The target is the ligand-binding domain-containing protein of the AsnC/Lrp transcription regulator family from Polymorphobacter.

Target sequence: MQTFFIFVSCRRGQTYTVGRAILKEVPGVKEVSSISGKWDLLVQLAVDEARDVGELINERLAAIEGIRKTKTLVAYYVYNPEDVFF

Starting nanobody, numbered sequentially along the chain: QVQLQESGGGLVQTGGSLRLSCKASGRTSSIKSMAWSRQAPGKQREFVASIIWENGDAYYSGSVKGRFTVSRDNAKETVYLQMNDLKPEDSAVYYCAAMDEDVLSNDPDDYAYWGRGTQVTVSS

Predicted structure:
Amino acid sequence: MQTFFIFVSCRRGQTYTVGRAILKEVPGVKEVSSISGKWDLLVQLAVDEARDVGELINERLAAIEGIRKTKTLVAYYVYNPEDVFF
Amino acid sequence: QVQLQESGGGLVQTGGSLRLSCKASGRTSSIKSMAWSRQAPGKQREFVASIIWENGDAYYSGSVKGRFTVSRDNAKETVYLQMNDLKPEDSAVYYCAAMDEDVLSNDPDDYAYWGRGTQVTVSS
Repeated sequence: MQTFFIFVSCRRGQTYTVGRAILKEVPGVKEVSSISGKWDLLVQLAVDEARDVGELINERLAAIEGIRKTKTLVAYYVYNPEDVFF
Repeated sequence: QVQLQESGGGLVQTGGSLRLSCKASGRTSSIKSMAWSRQAPGKQREFVASIIWENGDAYYSGSVKGRFTVSRDNAKETVYLQMNDLKPEDSAVYYCAAMDEDVLSNDPDDYAYWGRGTQVTVSS
């Protein structure tokens, strides 16, 4: 599994609709959060390493009406509560 | 300081193919991602594709997805854009860009370094 974080900016008034569309249309989405600041949504995407993340972004995410810009970060490591002992 | 030099542009018929190259020179160790953008006369600059230098992960605009492929050769410090099934609307000056972050971005304002561009003309 490889994790990606995608910041999404949306057209005015379309953040809720876009967030729901991302959950429905993009396989591997773990969470979609409405956030403060420059970006409207933060998407956590987890994909099998055999799957092309470029395909997900370019075919599924890009097809959603109301998205203006995206910035995708690669998660090199996901720290979990179980990683802390004592 | 990073310099970028594009090459490989030219005239091609609809349905044809071209391969653009972008060679980086100077302080290239700071480059972590690169992108291609294009600008047609009278239009704003348009994102085409981006790639993470280290691992080759790529992102494409919807208008070129399935037809264009971005790739890199780290040993030659070069990024390529393979353009297949070219259409007249692909005619533009193509620019190479680079930044010091390992992200996939479609925002030209994220890129600090830009080449001078190479002309691609697709005839009908």

Every structure and binding effect described here is computed, and none is measured.

In the first round, the binder bearing isoleucine 52 to leucine, aspartate 57 to tryptophan and valine 103 to serine is predicted to stick to the target better than the starting design. The start has no dependable placement, but this variant finds one. In CDR2, Trp57 lies against target Gln2, Phe4 and Val74, and Leu52 grazes that valine. In CDR3, Ser103 rests on target Lys71. Trading a carboxylate for a broad ring plausibly suits this largely hydrophobic patch, though no swap is tested alone. All three enter the running best.

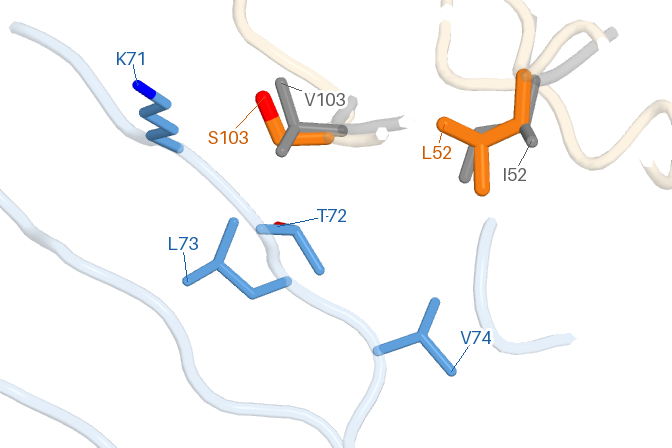
Valine 103 to serine and isoleucine 52 to leucine, with old side chains gray, new ones orange, and target Lys71 through Val74 blue. Only one of the repeated predictions is pictured each time, with dashes for its possible hydrogen bonds; the description keeps to bonds found in a majority of the models.

Next the binder is changed by glutamate 54 to serine, tyrosine 59 to asparagine, serine 105 to methionine and asparagine 106 to serine. What follows for predicted binding is enhancement, and all four are kept. Ser54 brushes target Tyr76, where glutamate made no lasting contact. Asn59 hydrogen-bonds to target Asn58, replacing tyrosine's packing against that residue and Ile57. Met105 still meets target Lys71 and now reaches Trp39. Ser106 retains the hydrogen bonds to target Thr70's backbone and nestles against that residue instead of Lys69.

The pose also shifts, which spreads the credit further. Binder Trp57 gains target Ile57, and binder Lys65 pairs with target Asp52. Binder Asp110 moves its salt bridge from target Lys71 to Lys69, which binder Asp107 gives up.

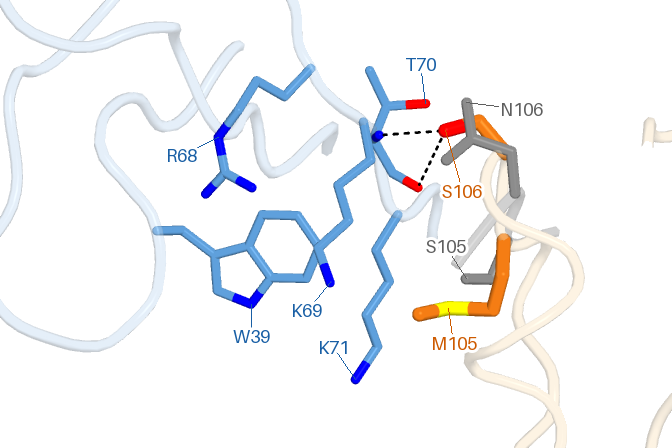
Asparagine 106 to serine and serine 105 to methionine, beside target Trp39 and Arg68 through Lys71.

Together, leucine 52 to phenylalanine, leucine 104 to glutamine, serine 106 to threonine and aspartate 110 to glutamate seem to diminish predicted affinity sharply. No reliable pose remains, so the running best stands. Binder Leu104 and Ser106 pair backbone to backbone with target Thr72 and Thr70, much like neighboring strands in a sheet. New side chains could disturb that alignment, but the culprit is unclear.

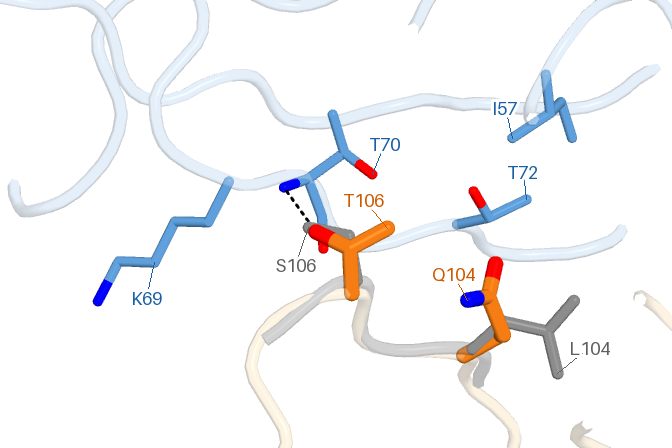
Serine 106 to threonine and leucine 104 to glutamine, near target Ile57, Lys69, Thr70 and Thr72.

Relative to the running best, glutamate 101 to methionine, serine 106 to glutamate and aspartate 110 to isoleucine are predicted to strongly disfavor complex formation. The variant cannot be placed with confidence and is dropped. Binder Glu101 and Asp110 form salt bridges with target Lys71 and Lys69, which hydrophobic replacements cannot do. The new acid at 106 apparently does not compensate.

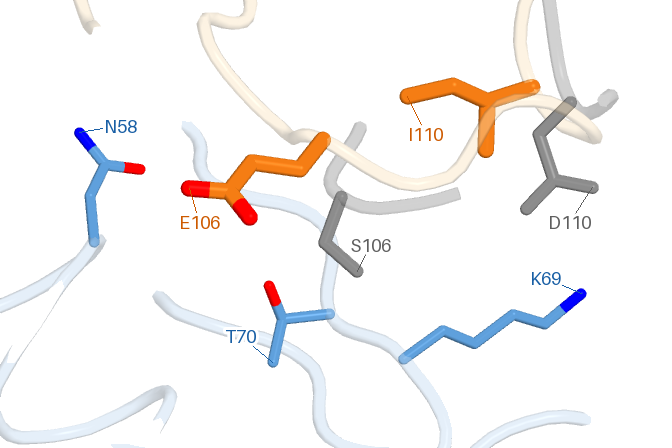
Serine 106 to glutamate and aspartate 110 to isoleucine, laid onto the earlier pose near target Lys69 and Thr70.

The binder bearing asparagine 59 to leucine, aspartate 102 to glycine, leucine 104 to valine and serine 106 to alanine is modelled as sticking far worse than the running best. Its placement becomes uncertain, and it is set aside. The swaps strip away polar groups at binder positions that hydrogen-bond to target Asn58, Tyr76 and Thr70, while glycine may also loosen CDR3.

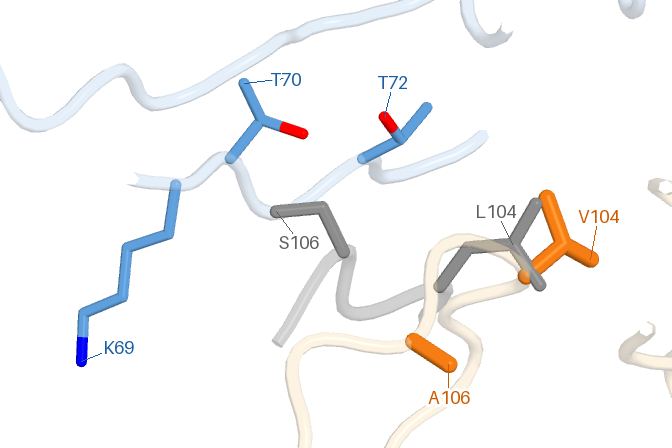
Leucine 104 to valine and serine 106 to alanine, laid onto the earlier pose near target Lys69, Thr70 and Thr72.

The next round brings tryptophan 57 to phenylalanine, methionine 99 to aspartate, serine 103 to tyrosine and serine 106 to threonine. The computed result is severe impairment, without a credible pose, and nothing is kept. Binder Trp57 spans target Phe4, Val53, Ile57 and Val74, which a smaller ring may cover less well. Tyr103 also brings bulk beside target Lys71. Binder Met99 has no stable target contact, so any effect there is probably indirect.

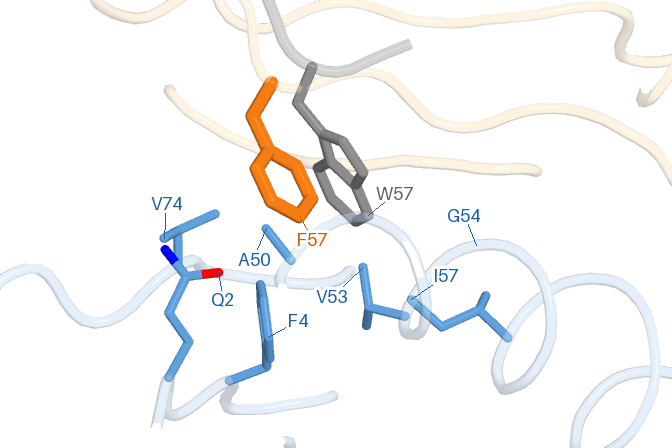
Tryptophan 57 to phenylalanine, among target Phe4, Val53, Ile57 and Val74.

Serine 106 to asparagine with aspartate 110 to alanine seems to cut predicted affinity steeply. The complex loses definition, and the pair is discarded. Asparagine at binder position 106 bonded to target Thr70 in the first round's design, so suspicion falls more on losing Asp110's salt bridge to target Lys69. That remains an inference, since the pose has moved in between.

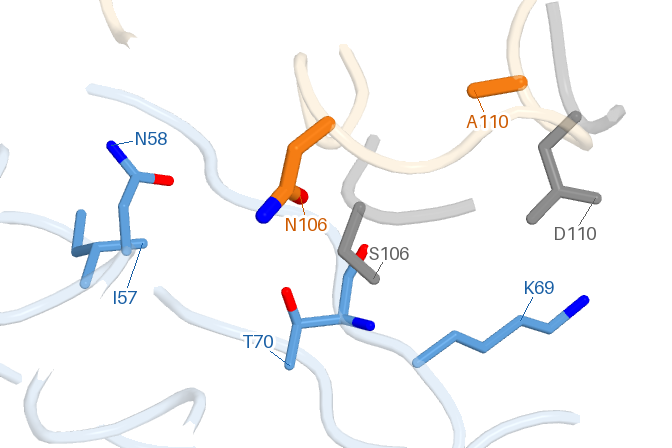
Serine 106 to asparagine and aspartate 110 to alanine, laid onto the earlier pose near target Lys69 and Thr70.

Against the running best, glutamate 101 to glutamine, serine 103 to glycine, leucine 104 to lysine and serine 106 to threonine heavily disfavor the modelled complex. No convincing arrangement emerges, and the swaps are left behind. The binder loses the acid that pairs with target Lys71 and gains a positive charge near that lysine-bearing strand, so electrostatics may be partly responsible.

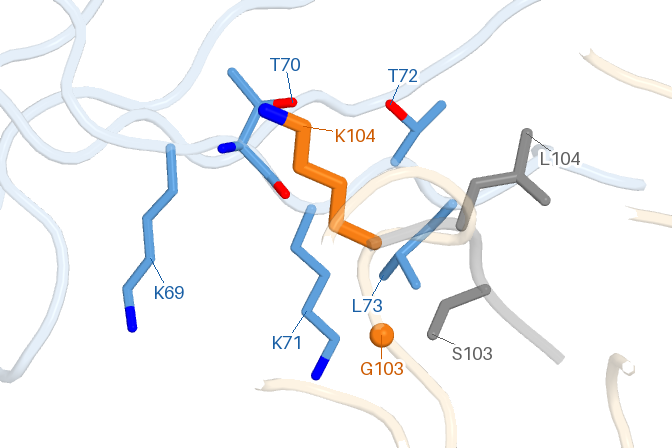
Leucine 104 to lysine and serine 103 to glycine, laid onto the earlier pose along target Lys69 through Leu73.

The binder carrying leucine 52 to valine, asparagine 59 to lysine, aspartate 102 to glycine and aspartate 110 to serine is expected to hold the target far less well than the running best. It finds no settled position and goes no further. Leu52's touch on target Val74 is only slight, so the likelier costs are the altered polar partners of target Asn58, Tyr76 and Lys69.

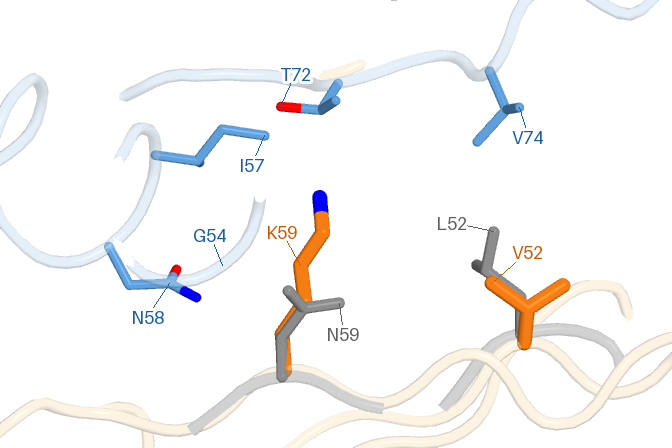
Asparagine 59 to lysine and leucine 52 to valine, laid onto the earlier pose near target Asn58 and Val74.

The binder then takes asparagine 59 to phenylalanine, aspartate 102 to tyrosine, serine 103 to asparagine and leucine 104 to phenylalanine. Predicted binding suffers badly, the pose is unresolved, and the running best stays. Phe59 cannot supply asparagine's hydrogen bond to target Asn58, and three neighboring CDR3 residues grow at once. Crowding is possible, but this says little about any one swap.

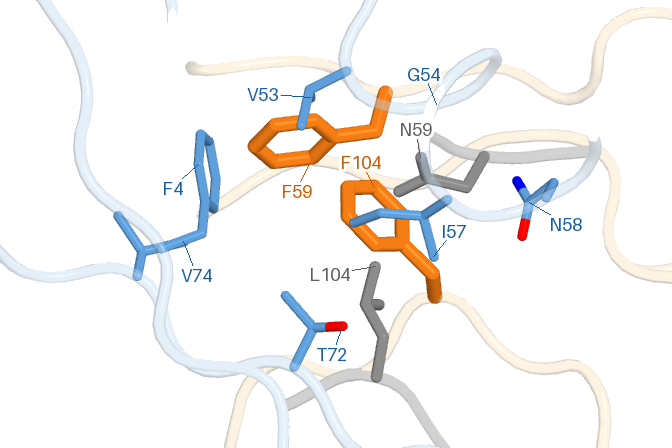
Leucine 104 to phenylalanine and asparagine 59 to phenylalanine, near target Ile57, Asn58 and Thr72.

Leucine 52 to isoleucine, serine 54 to asparagine, tryptophan 57 to lysine and methionine 105 to arginine appear to reduce computed affinity greatly. With no trustworthy placement, they are dropped. Lys57 puts a charge where the binder's ring covered hydrophobic target residues, and Arg105 puts another where methionine lay against target Trp39 and Lys71. Either could be costly.

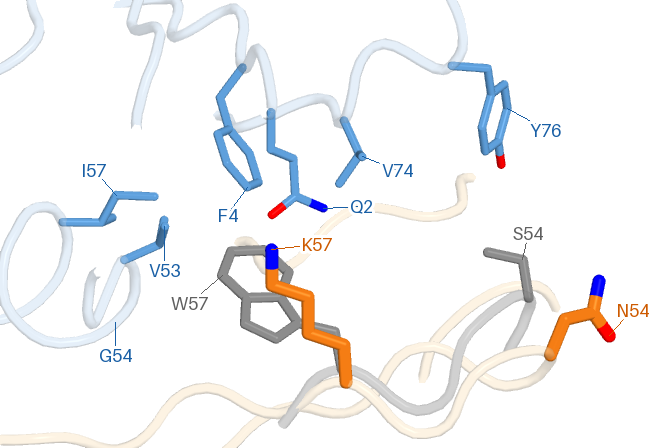
Tryptophan 57 to lysine and serine 54 to asparagine, laid onto the earlier pose near target Phe4, Val74 and Tyr76.

Compared with the running best, asparagine 59 to arginine, leucine 104 to glycine, methionine 105 to isoleucine and serine 106 to lysine are predicted to make complex formation much less favorable. Again the pose is indeterminate and nothing carries forward. The binder segment paired with target Thr70 and Thr72 is rewritten, with glycine probably making it floppier and Lys106 bringing like charge toward target Lys69 and Lys71.

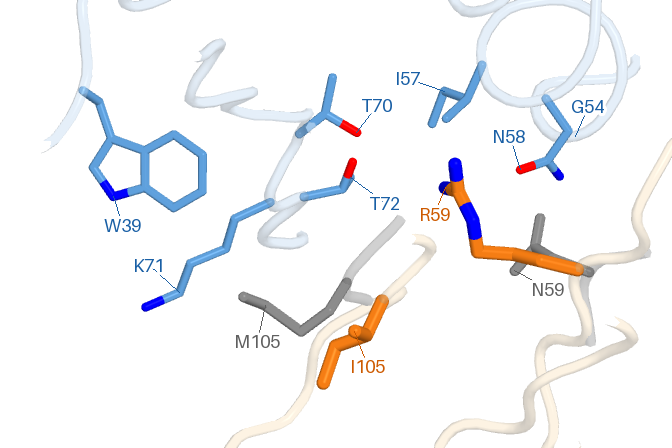
Asparagine 59 to arginine and methionine 105 to isoleucine, laid onto the earlier pose near target Trp39, Asn58 and Lys71.

The binder bearing tryptophan 57 to tyrosine, asparagine 59 to tyrosine, serine 103 to valine and serine 106 to threonine is predicted to stick worse than the running best, and is not kept. It docks in a shifted pose. Tyr57 hydrogen-bonds to target Gln2 and retains Val74, but leaves Phe4, Val53 and Ile57. Tyr59 abandons target Asn58 for Asp52, Val53 and Gly54. Val103 adds target Leu73, while Thr106 keeps a hydrogen bond to target Thr70 but loses the backbone pairing. Binder Lys65 also parts from target Asp52. The new contacts apparently do not repay these losses.

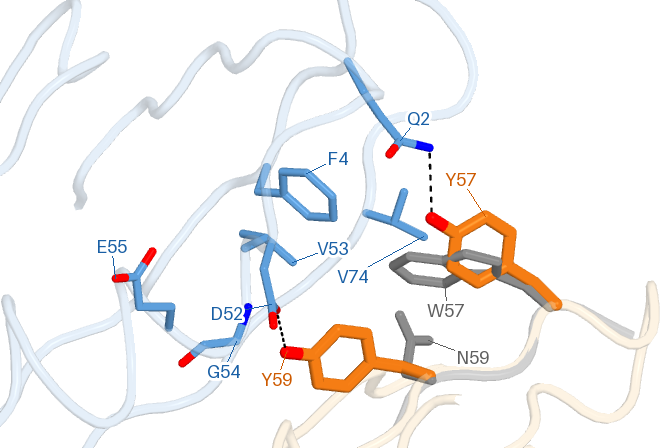
Tryptophan 57 to tyrosine and asparagine 59 to tyrosine, with the old binder laid onto the new pose near target Gln2, Asp52 and Val74.

Now the binder is changed only by serine 103 to valine and serine 106 to threonine. What follows in the model is impairment, so both serines stay. Val103 again reaches target Leu73 as well as Lys71, but Thr106 leans on Lys71 and forfeits the hydrogen bonds to target Thr70. Binder Trp57 slips off target Val53 and Ile57, although binder Leu104 and Met105 pick up hydrophobic contacts. Branched side chains may fit this stretch poorly, though the two effects cannot be separated.

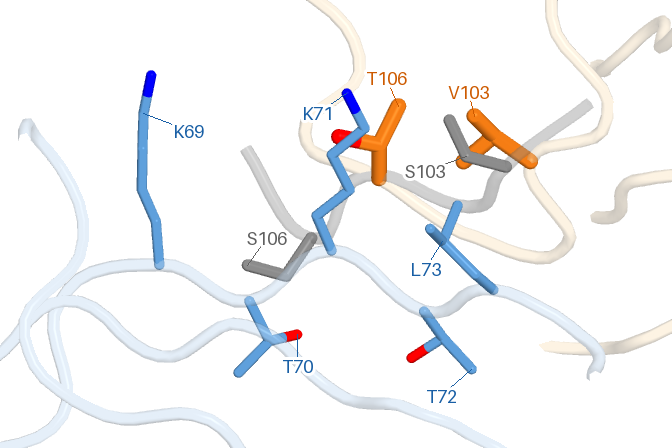
Serine 103 to valine and serine 106 to threonine, along target Lys69 through Leu73.

Tryptophan 57 to isoleucine, aspartate 102 to methionine and serine 103 to valine seem to lower predicted affinity drastically. No clear pose survives, and the running best is unchanged. Val103 allowed docking in the previous two rounds, which points toward the loss of the binder's broad ring at 57, its Asp102 hydrogen bond to target Tyr76, or both.

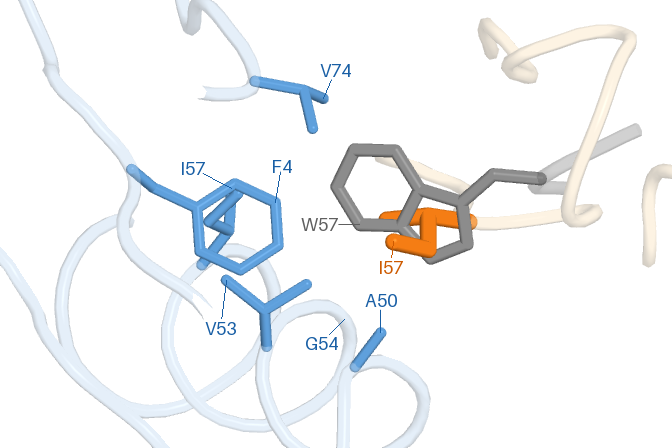
Tryptophan 57 to isoleucine, among target Phe4, Val53, Ile57 and Val74.

Relative to the running best, alanine 58 to threonine and leucine 104 to phenylalanine are predicted to strongly favor complex formation, and both are kept. Binder position 58 makes no persistent target contact before or after. Phe104 preserves the backbone pairing with target Thr72 and adds ring contacts with Thr72 and Ile57, plausibly filling space between the target's strand and helix. It is the likelier contributor, though Thr58 could act indirectly. The earlier setback involving Phe104 may therefore reflect the swaps that accompanied it.

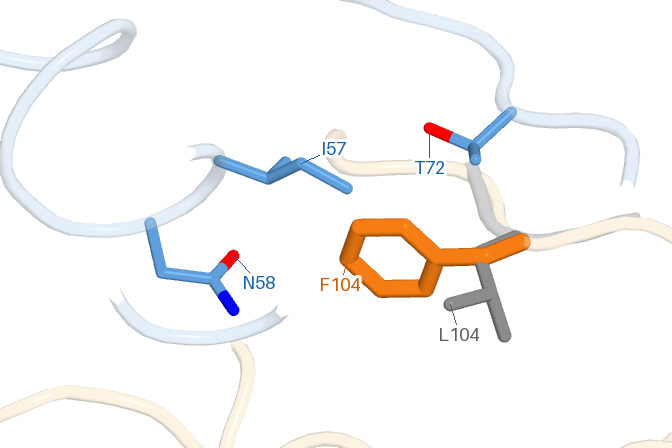
Leucine 104 to phenylalanine, beside target Ile57, Asn58 and Thr72.

This design is the best overall, predicted to bind far better than the start, with moderate confidence in its interface: QVQLQESGGGLVQTGGSLRLSCKASGRTSSIKSMAWSRQAPGKQREFVASILWSNGWTNYSGSVKGRFTVSRDNAKETVYLQMNDLKPEDSAVYYCAAMDEDSFMSDPDDYAYWGRGTQVTVSS

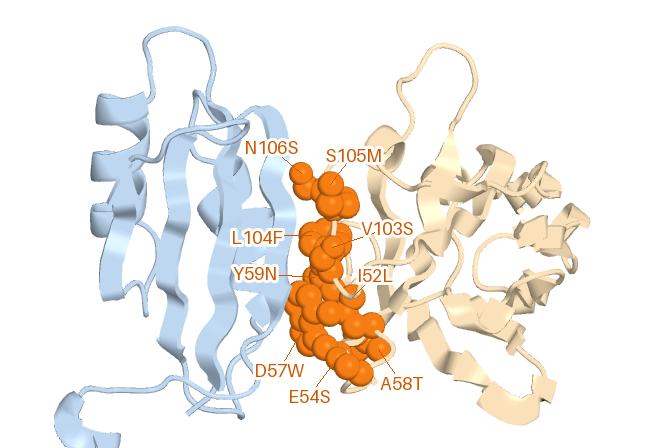
The whole final complex, with the target pale blue, the binder pale orange and side chains that differ from the start as orange spheres.

The predictions favor a binder that lays CDR3 along the target's Lys69 to Val74 strand and covers the adjoining hydrophobic patch. That means tryptophan at binder position 57, over target Phe4, Val53, Ile57, Thr72 and Val74, and phenylalanine at 104, against target Ile57 and Thr72. The backbones of binder residues 104 and 106 should pair with target Thr72 and Thr70, with a small serine at 106 adding its own hydrogen bonding. Binder Ser103 and Met105 rest against target Lys71.

Around this core, the models prefer acids at binder positions 101 and 110, facing target Lys71 and Lys69, and framework Lys65, facing target Asp52 and Glu59. Compact polar residues suit the rim, with binder Asn59 bonding to target Asn58 and binder Ser54 to target Tyr76. The things to avoid appear to be shrinking Trp57, neutralizing those acids, putting positive charge at binder positions 104 to 106, and branching 103 and 106 together. These cautions all come from combined swaps, so each is tentative.